The target was a bacterial acylphosphatase, a small enzyme that hydrolyses acyl phosphates. The site in question spans a loop and the helix that follows it, along with neighbouring loops and strands, and it mixes greasy side chains with many positively charged ones.

The target sequence: MKGVHLRIGGKVQGVFFRAFTRDLANSLGICGFVQNEPDGSVTVEAEGPAERIQSFIEGLRTGPPRAKVMTFALEEQPEKGYVGFELRR

The starting binder, a nanobody of 121 residues: QVQLVESGGGLVQAGGSLRLSCAASGRTDSNIVSGWFRQAPGKEREFVAVVEKTGNMKDYAHSVKGRFTISRDNAKNTVYLQMNSLKPEDTAVYYCAVESDDGDGNGVDYWGQGTQVTVSS

This is the structural model for those sequences.
């Protein structure tokens, strides 16, 4: 199990980025959450098998069609024991 | 809360057209963006089209650009997907979706139950 914290910037709100993220996480068995931030960025925390997390990260760098991912900050973090994948805000 | 009901699906020959409707009810004033997604048998759900609340911003999946048009009728709280030049590859269950703010700063997704579109060759 590998845990990551992501902060994603660009044109990433109002483009169904959160729905895209949840669908991708569910397809890969990833647990965590996604939320919009007041500054227009999106925060994602995710945990799962290392290869699945790598696939998840690659998918988020692409994003849904209307998204323009301009910045992509990634930090490894300890597992937090998330159950399921939650859309927070 | 928002309830979404899709309609307009069905069986159509390749090259044909269909118009899907998504009627929204409930507290629709907090909606940010409305869109359509689809899921073909054995595939993951994929994005099709999106329109913002103002109607100013629309976008489409590459596979449907030039063939599908999203529009909205604010008086009826209804979003449409006009699907032209349909291909067998467009066969899927089509879902209407809304990304909304629940009033407390939390994001909420609402989804319809889906409507089947089948395109025969």
């Amino acid at each position: 199990m590998k845990g990551v914290h992501l902060r994603i910037g660009g044109k990433v709100q109002g483009v169904f980025f959160r729905a895209f993220t949840r669908d991708l996480a569910n397809s890969l068995g990833i647990c965590g959450f996604v939320q919009n931030e007041p500054d227009g960025s999106v925060t994602v925390e995710a945990e799962g098998p290392a290869e699945r997390i790598q696939s998840f990260i690659e998918g988020l760098r692409t994003g849904p069609p209307r998204a323009k991912v301009m910045t992509f900050a990634l930090e490894e973090q300890p597992e937090k024991g998330y159950v399921g994948f939650e859309l927070r805000r | 809360q928002v309830q979404l009901v899709e309609s307009g699906g069905g069986l159509v020959q390749a090259g044909g057209s269909l118009r899907l409707s998504c009627a929204a009810s409930g507290r629709t004033d907090s909606n940010i963006v409305s869109g359509w997604f689809r899921q073909a048998p054995g595939k993951e759900r994929e994005f099709v089209a999106v329109v913002e609340k103002t109607g100013n911003m629309k976008d489409y999946a590459h596979s449907v650009k030039g063939r599908f048009t999203i529009s909205r009728d604010n008086a009826k709280n209804t979003v449409y997907l006009q699907m032209n030049s349909l291909k067998p590859e467009d066969t899927a269950v089509y879902y209407c979706a809304v990304e909304s703010d629940d009033g407390d700063g939390n994001g909420v997704d609402y989804w319809g139950q889906g409507t089947q579109v089948t395109v025969s060759s």

Residues are numbered sequentially along each chain, with no antibody numbering scheme. Every structure and outcome here is a prediction, with no measured affinity behind it. Each round made one or two swaps in the best design so far, the baseline. At first that was the starting nanobody, which could not be placed on the target with any confidence.

The first round paired M57T and D59Y in the binder's CDR2. Predicted affinity for the target was reduced. Methionine became a shorter, polar threonine, and an acidic aspartate became a bulky tyrosine. Neither design had a reliable pose, so there were no contacts to explain the drop, and neither swap could be blamed alone.

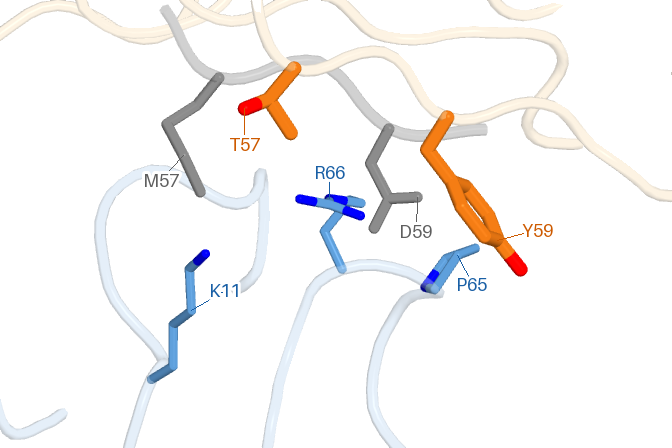
The M57T and D59Y swaps near target Lys11, Pro65 and Arg66, with old side chains in gray, new ones in orange and target residues in blue. Here and below, any dashes link polar atoms that lie close in one sampled model; the text goes by what most predictions agree on, which may be fewer bonds.

Round two tried E99Q in CDR3, and the change was predicted to hurt binding. Glutamine keeps the shape of glutamate but drops its negative charge. That could matter against a site rich in arginine, though with the binder still unplaced it was only a guess.

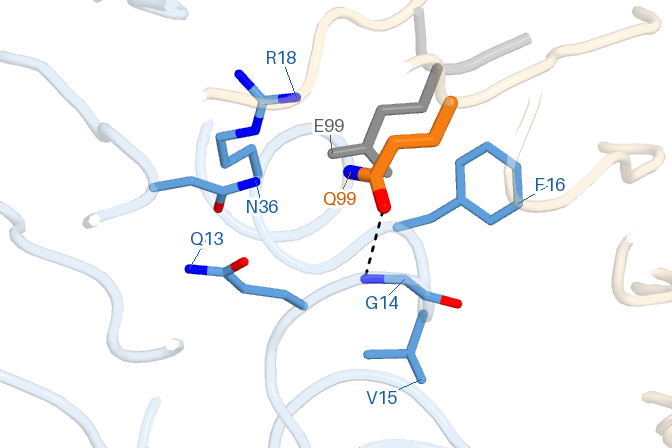
E99Q beside the target loop from Gln13 to Phe16, with Arg18 and Asn36.

In round three's D109F variant, modelled recognition of the target was poorer than in the baseline. Another CDR3 acid had gone, this time for an aromatic ring. Lost charge or added bulk could have been responsible, but no dependable pose was available to tell them apart.

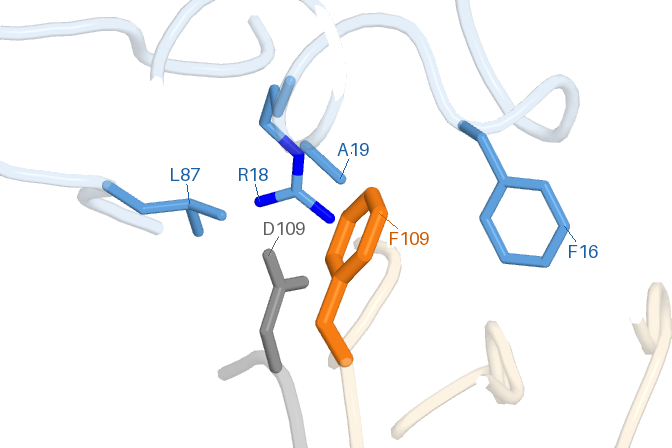
D109F with target Phe16, Arg18, Ala19 and Leu87.

The bottom line on V108I, in round four, was poorer predicted binding. This swap added just one carbon to a hydrophobic side chain in CDR3. The docking remained uncertain and offered no explanation, and the starting design stayed the baseline.

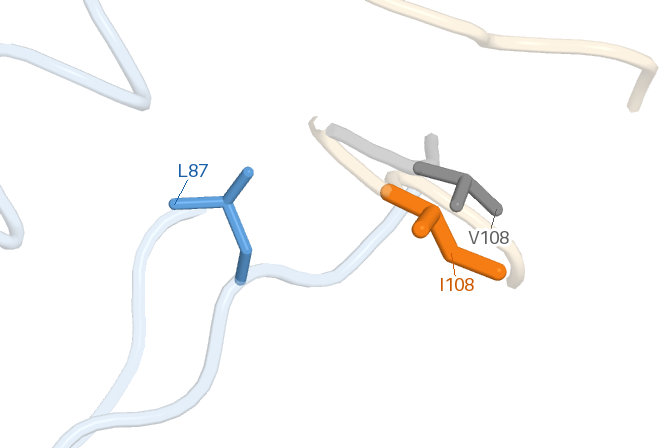
V108I with target Leu87.

Round five returned to CDR2 with M57G. With it in place, predicted binding rose. The binder now took up a credible position, in which Gly57 only grazed the target's Arg66. So faint a contact was unlikely to be the cause. Removing the methionine may have cleared an obstruction, or glycine may have let the loop bend more comfortably. M57G was carried forward.

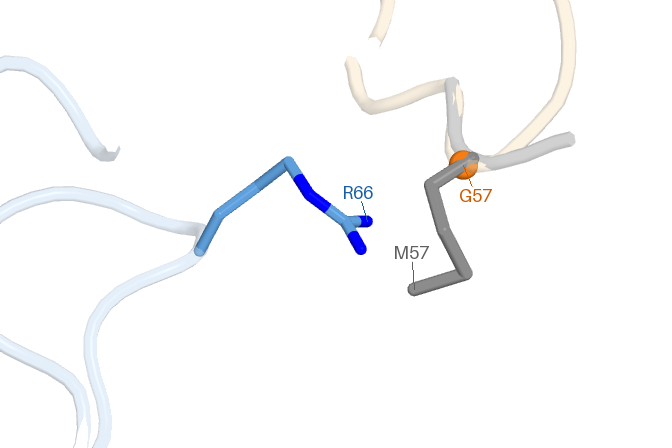
M57G near target Arg66, with the old binder laid onto the new pose.

Round six combined G35A in CDR1 with G107I in CDR3. If tested, this pair would be expected to come out far ahead of the baseline. Gly35 had hardly reached the target's Phe16, whereas the methyl group of Ala35 packed against the ring. The backbone at binder position 107 kept its hydrogen bond to target Arg18 and added one to Asn36.

Elsewhere, the binder's Asp59 gained a salt bridge to target Arg66, and its Glu99 gained a hydrogen bond to the backbone of target Val15. Replacing glycines restricts a chain's freedom, which may have helped the interface settle. The credit could not be divided between the swaps, and both joined the baseline.

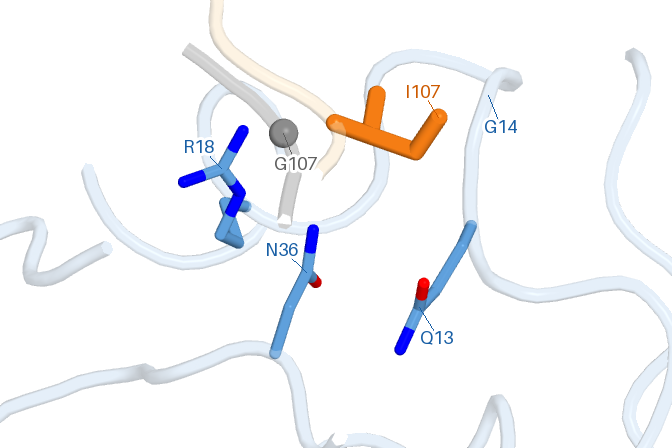
G107I with target Gln13, Gly14, Arg18 and Asn36.

Round seven made E52Y in CDR2, and predicted affinity was sharply reduced. Glu52 had formed salt bridges with the target's Lys11 and Arg66. With tyrosine there, the binder no longer docked convincingly. A large neutral ring was probably a poor substitute for a carboxylate serving those positive side chains.

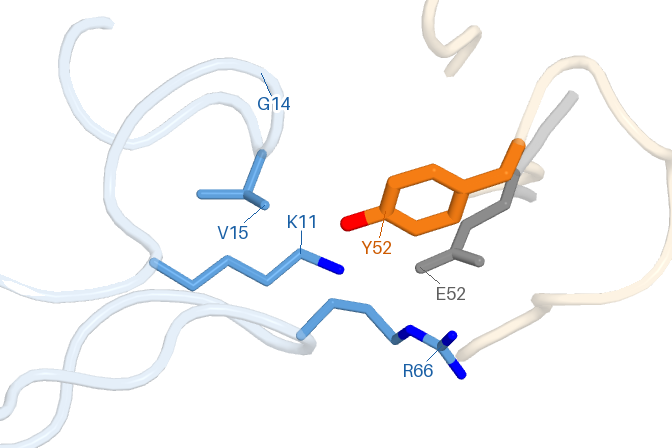
E52Y with target Lys11, Gly14, Val15 and Arg66.

Round eight brought G57Q in CDR2 together with E99Y in CDR3, a change predicted to hurt binding badly. Gly57 had only skimmed target Arg66, but Glu99 had been deeply involved. It hydrogen-bonded to the backbone of target Gly14, Val15 and Phe16, packed against Gly14 and Phe16, and formed a salt bridge with Arg18. The variant had no trustworthy pose. Losing that network was the obvious suspect, although restoring a side chain at position 57 may also have contributed.

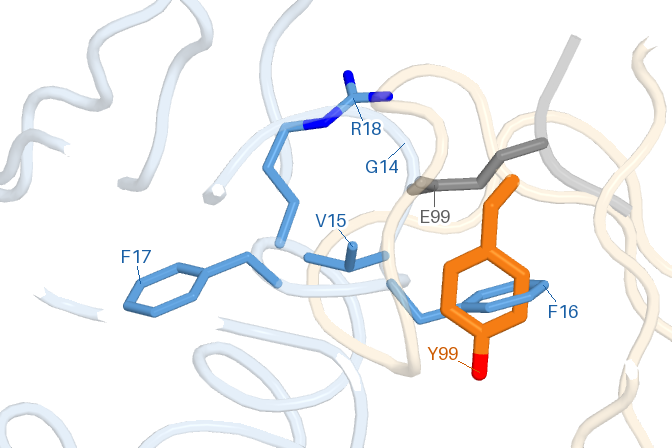
E99Y against the target loop from Gly14 to Arg18, with the variant laid onto the earlier design's pose.

In round nine's V98G variant, predicted recognition of the target was far poorer than in the baseline. Valine and glycine at this CDR3 position both made only glancing contact with target Phe16, so direct contacts explained little. Farther off, the binder's Trp111 stopped packing on target Ala19. Val98 may have been bracing the base of CDR3, a job that flexible glycine would do poorly.

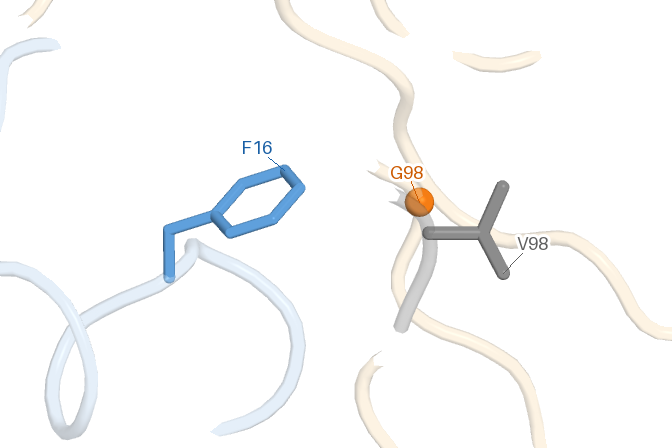
V98G with target Phe16.

The bottom line on I32D, round ten's swap in CDR1, was much poorer predicted binding. Ile32 had just brushed the target's Gly14, and aspartate made no consistent contact at all. That small loss hardly accounted for the result. The isoleucine may have supported the binder's own loop, and an extra acid with no partner brought no evident benefit, even near so positive a site.

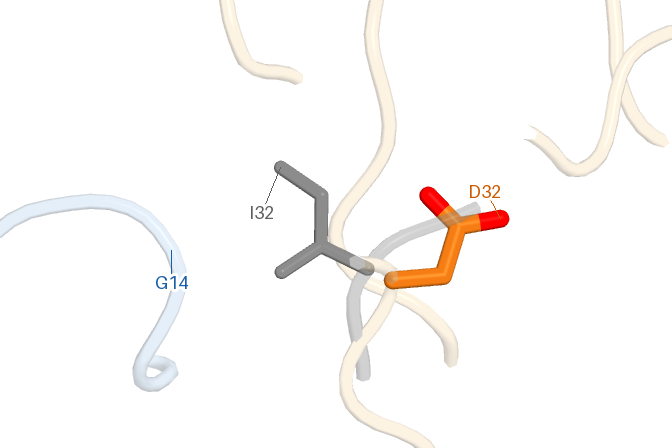
I32D with target Gly14.

Round eleven moved one residue along CDR1 to V33L. With it in place, predicted binding stayed about level. Val33 had packed on target Gly14 and Phe16. Leucine kept Phe16, gave up Gly14 and reached Val15 and Arg66, while the binder's Trp111 lost its contact with target Ala19. The gains and losses may have cancelled, and the baseline kept its valine.

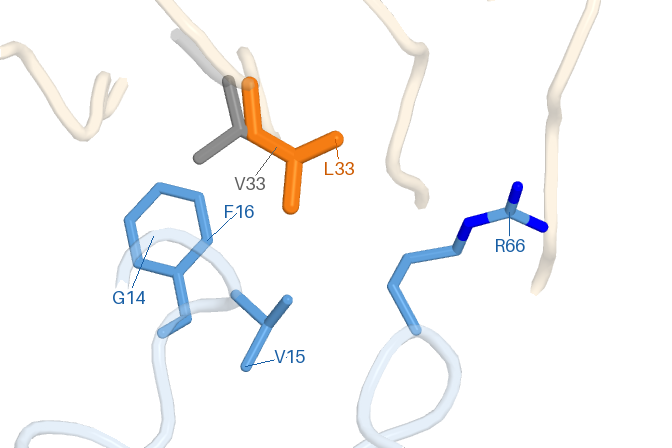
V33L with target Gly14, Val15, Phe16 and Arg66.

Round twelve revisited E99Q, now in a binder with a defined pose. If tested, it should come out far behind the baseline, according to the prediction. Glutamate's hydrogen bonds to the target loop and its salt bridge to Arg18 gave way to an uncertain docking. Because glutamine is nearly the same size, this pointed to the carboxylate itself. Backbone NH groups and a nearby arginine make a good home for an anion, and a neutral amide is a weak stand-in.

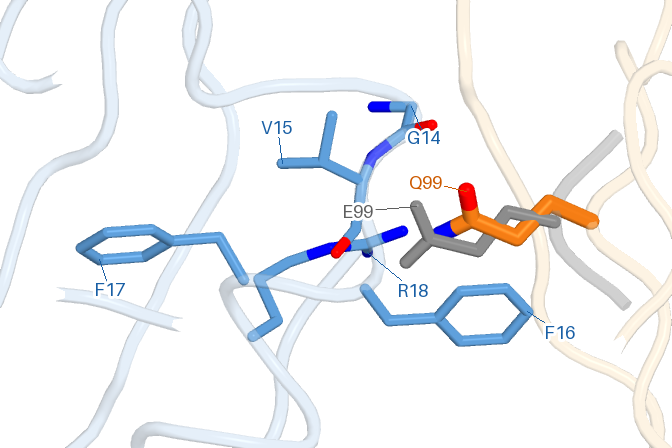
E99Q with target Gly14, Val15, Phe16, Phe17 and Arg18.

Round thirteen joined D59S in CDR2 with E99D in CDR3. Computed affinity was greatly reduced, and the binder lost its defined placement. Asp59 had packed on target Pro65 and Arg66 and formed a salt bridge with the latter, a charge pairing that serine cannot make. Aspartate at position 99 kept the charge but was a carbon shorter, perhaps too short to reach the target loop. Either swap, or both, could have done the damage.

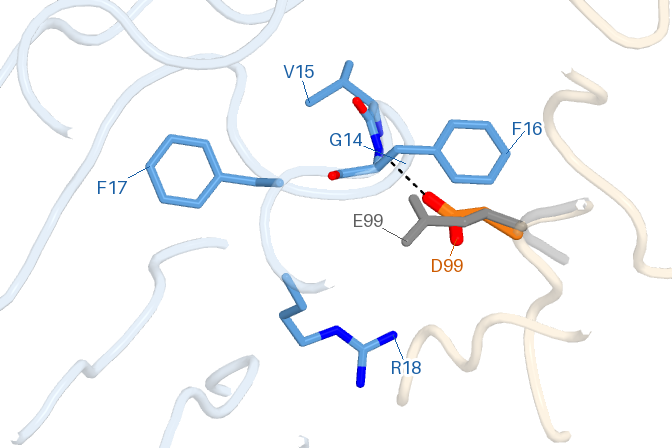
E99D with the target loop from Gly14 to Arg18.

Round fourteen tried A35K in CDR1, and the change was predicted to hurt binding severely. Ala35 had sat against the target's Phe16, while the lysine variant could not be positioned reliably. A long, charged side chain probably did not fit a hydrophobic spot that a methyl group had filled.

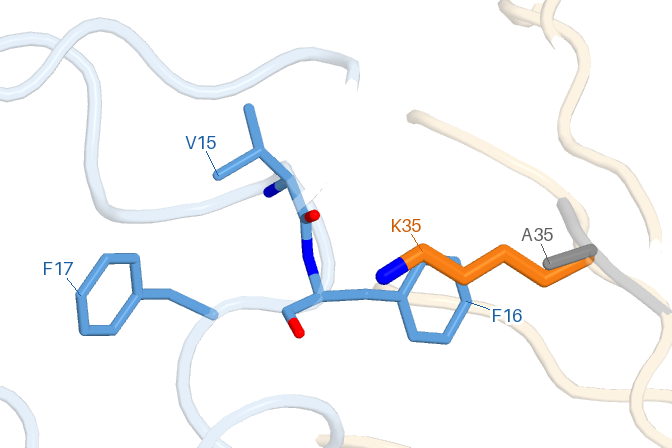
A35K with target Val15, Phe16 and Phe17, the variant laid onto the earlier design's pose.

In round fifteen's E52F variant, modelled recognition was far poorer than in the baseline. The glutamate that had bridged target Lys11 and Arg66 was gone, and again no dependable pose emerged. Phenylalanine fared like tyrosine, suggesting that the trouble lay in lost charge or aromatic bulk and not in tyrosine's hydroxyl.

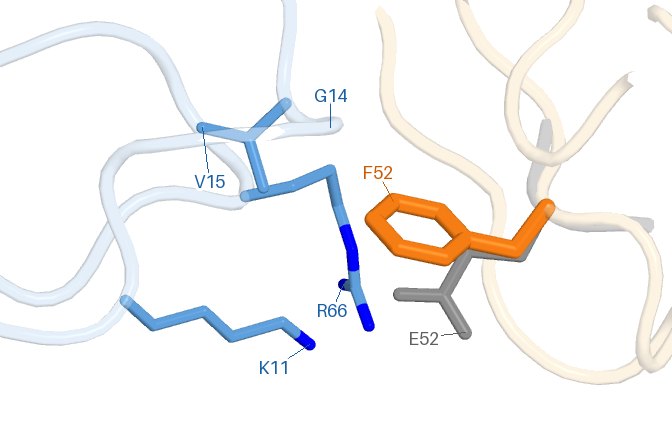
E52F with target Lys11, Gly14, Val15 and Arg66, the variant laid onto the earlier design's pose.

The bottom line on V33I, in round sixteen, was improved predicted binding. Where valine had packed on target Gly14 and Phe16, isoleucine packed on Phe16 and Arg66. Leucine had also reached Arg66 without a net gain, so that contact alone was not the explanation. Isoleucine adds a carbon while keeping valine's branch next to the backbone, which may have extended the packing without disturbing its surroundings. The swap was kept.

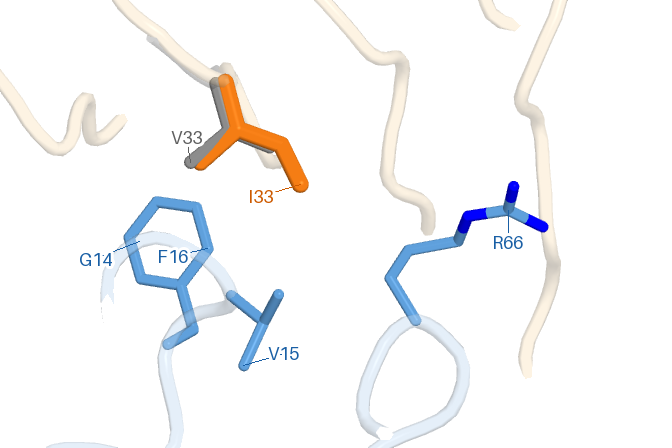
V33I with target Gly14, Val15, Phe16 and Arg66.

That design was the best of the run. It carried V33I, G35A, M57G and G107I, had a confidently modelled interface, and was predicted to bind far better than the start.

The final sequence: QVQLVESGGGLVQAGGSLRLSCAASGRTDSNIISAWFRQAPGKEREFVAVVEKTGNGKDYAHSVKGRFTISRDNAKNTVYLQMNSLKPEDTAVYYCAVESDDGDGNIVDYWGQGTQVTVSS

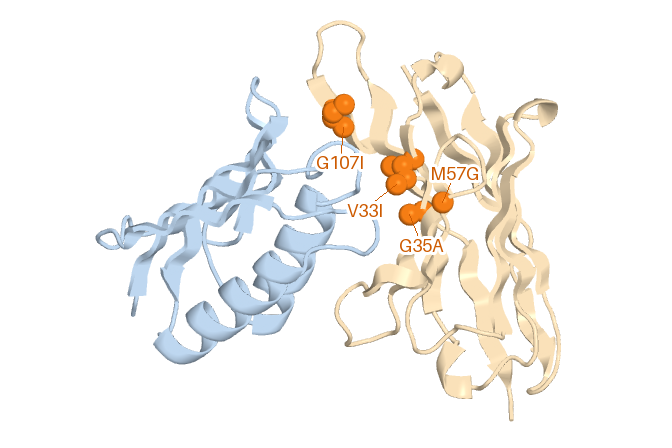
The whole final complex, with the target in pale blue, the binder in pale orange and the side chains that differ from the start as orange spheres.

For this target, the predictions favor a snug hydrophobic cradle for Phe16. The binder built it from Ile33, Ala35, Phe37, Val50 and Ala97, with isoleucine the best residue tried at 33 and a small side chain suiting 35. Around it, they favor acids with specific partners: Glu99 against the target's Gly14 to Phe16 backbone and Arg18, Glu52 against Lys11 and Arg66, and Asp59 against Arg66.

The binder's Asp109 and the backbone of Ile107 also engaged target Arg18, and its Asp102 paired with target Arg89. From the framework, Phe47 rested on target Pro65 and Glu44 on Asn26 and Ser27, while Arg45 paired with target Asp23 despite lying near the like-charged Arg22. Most of these supporting contacts were never probed.

The predictions argue against neutralizing Glu99, putting aromatic rings at 52 or placing lysine at 35. They also favor keeping glycine at 57, isoleucine at 32 and valine at 98, positions that mattered even though they scarcely met the target.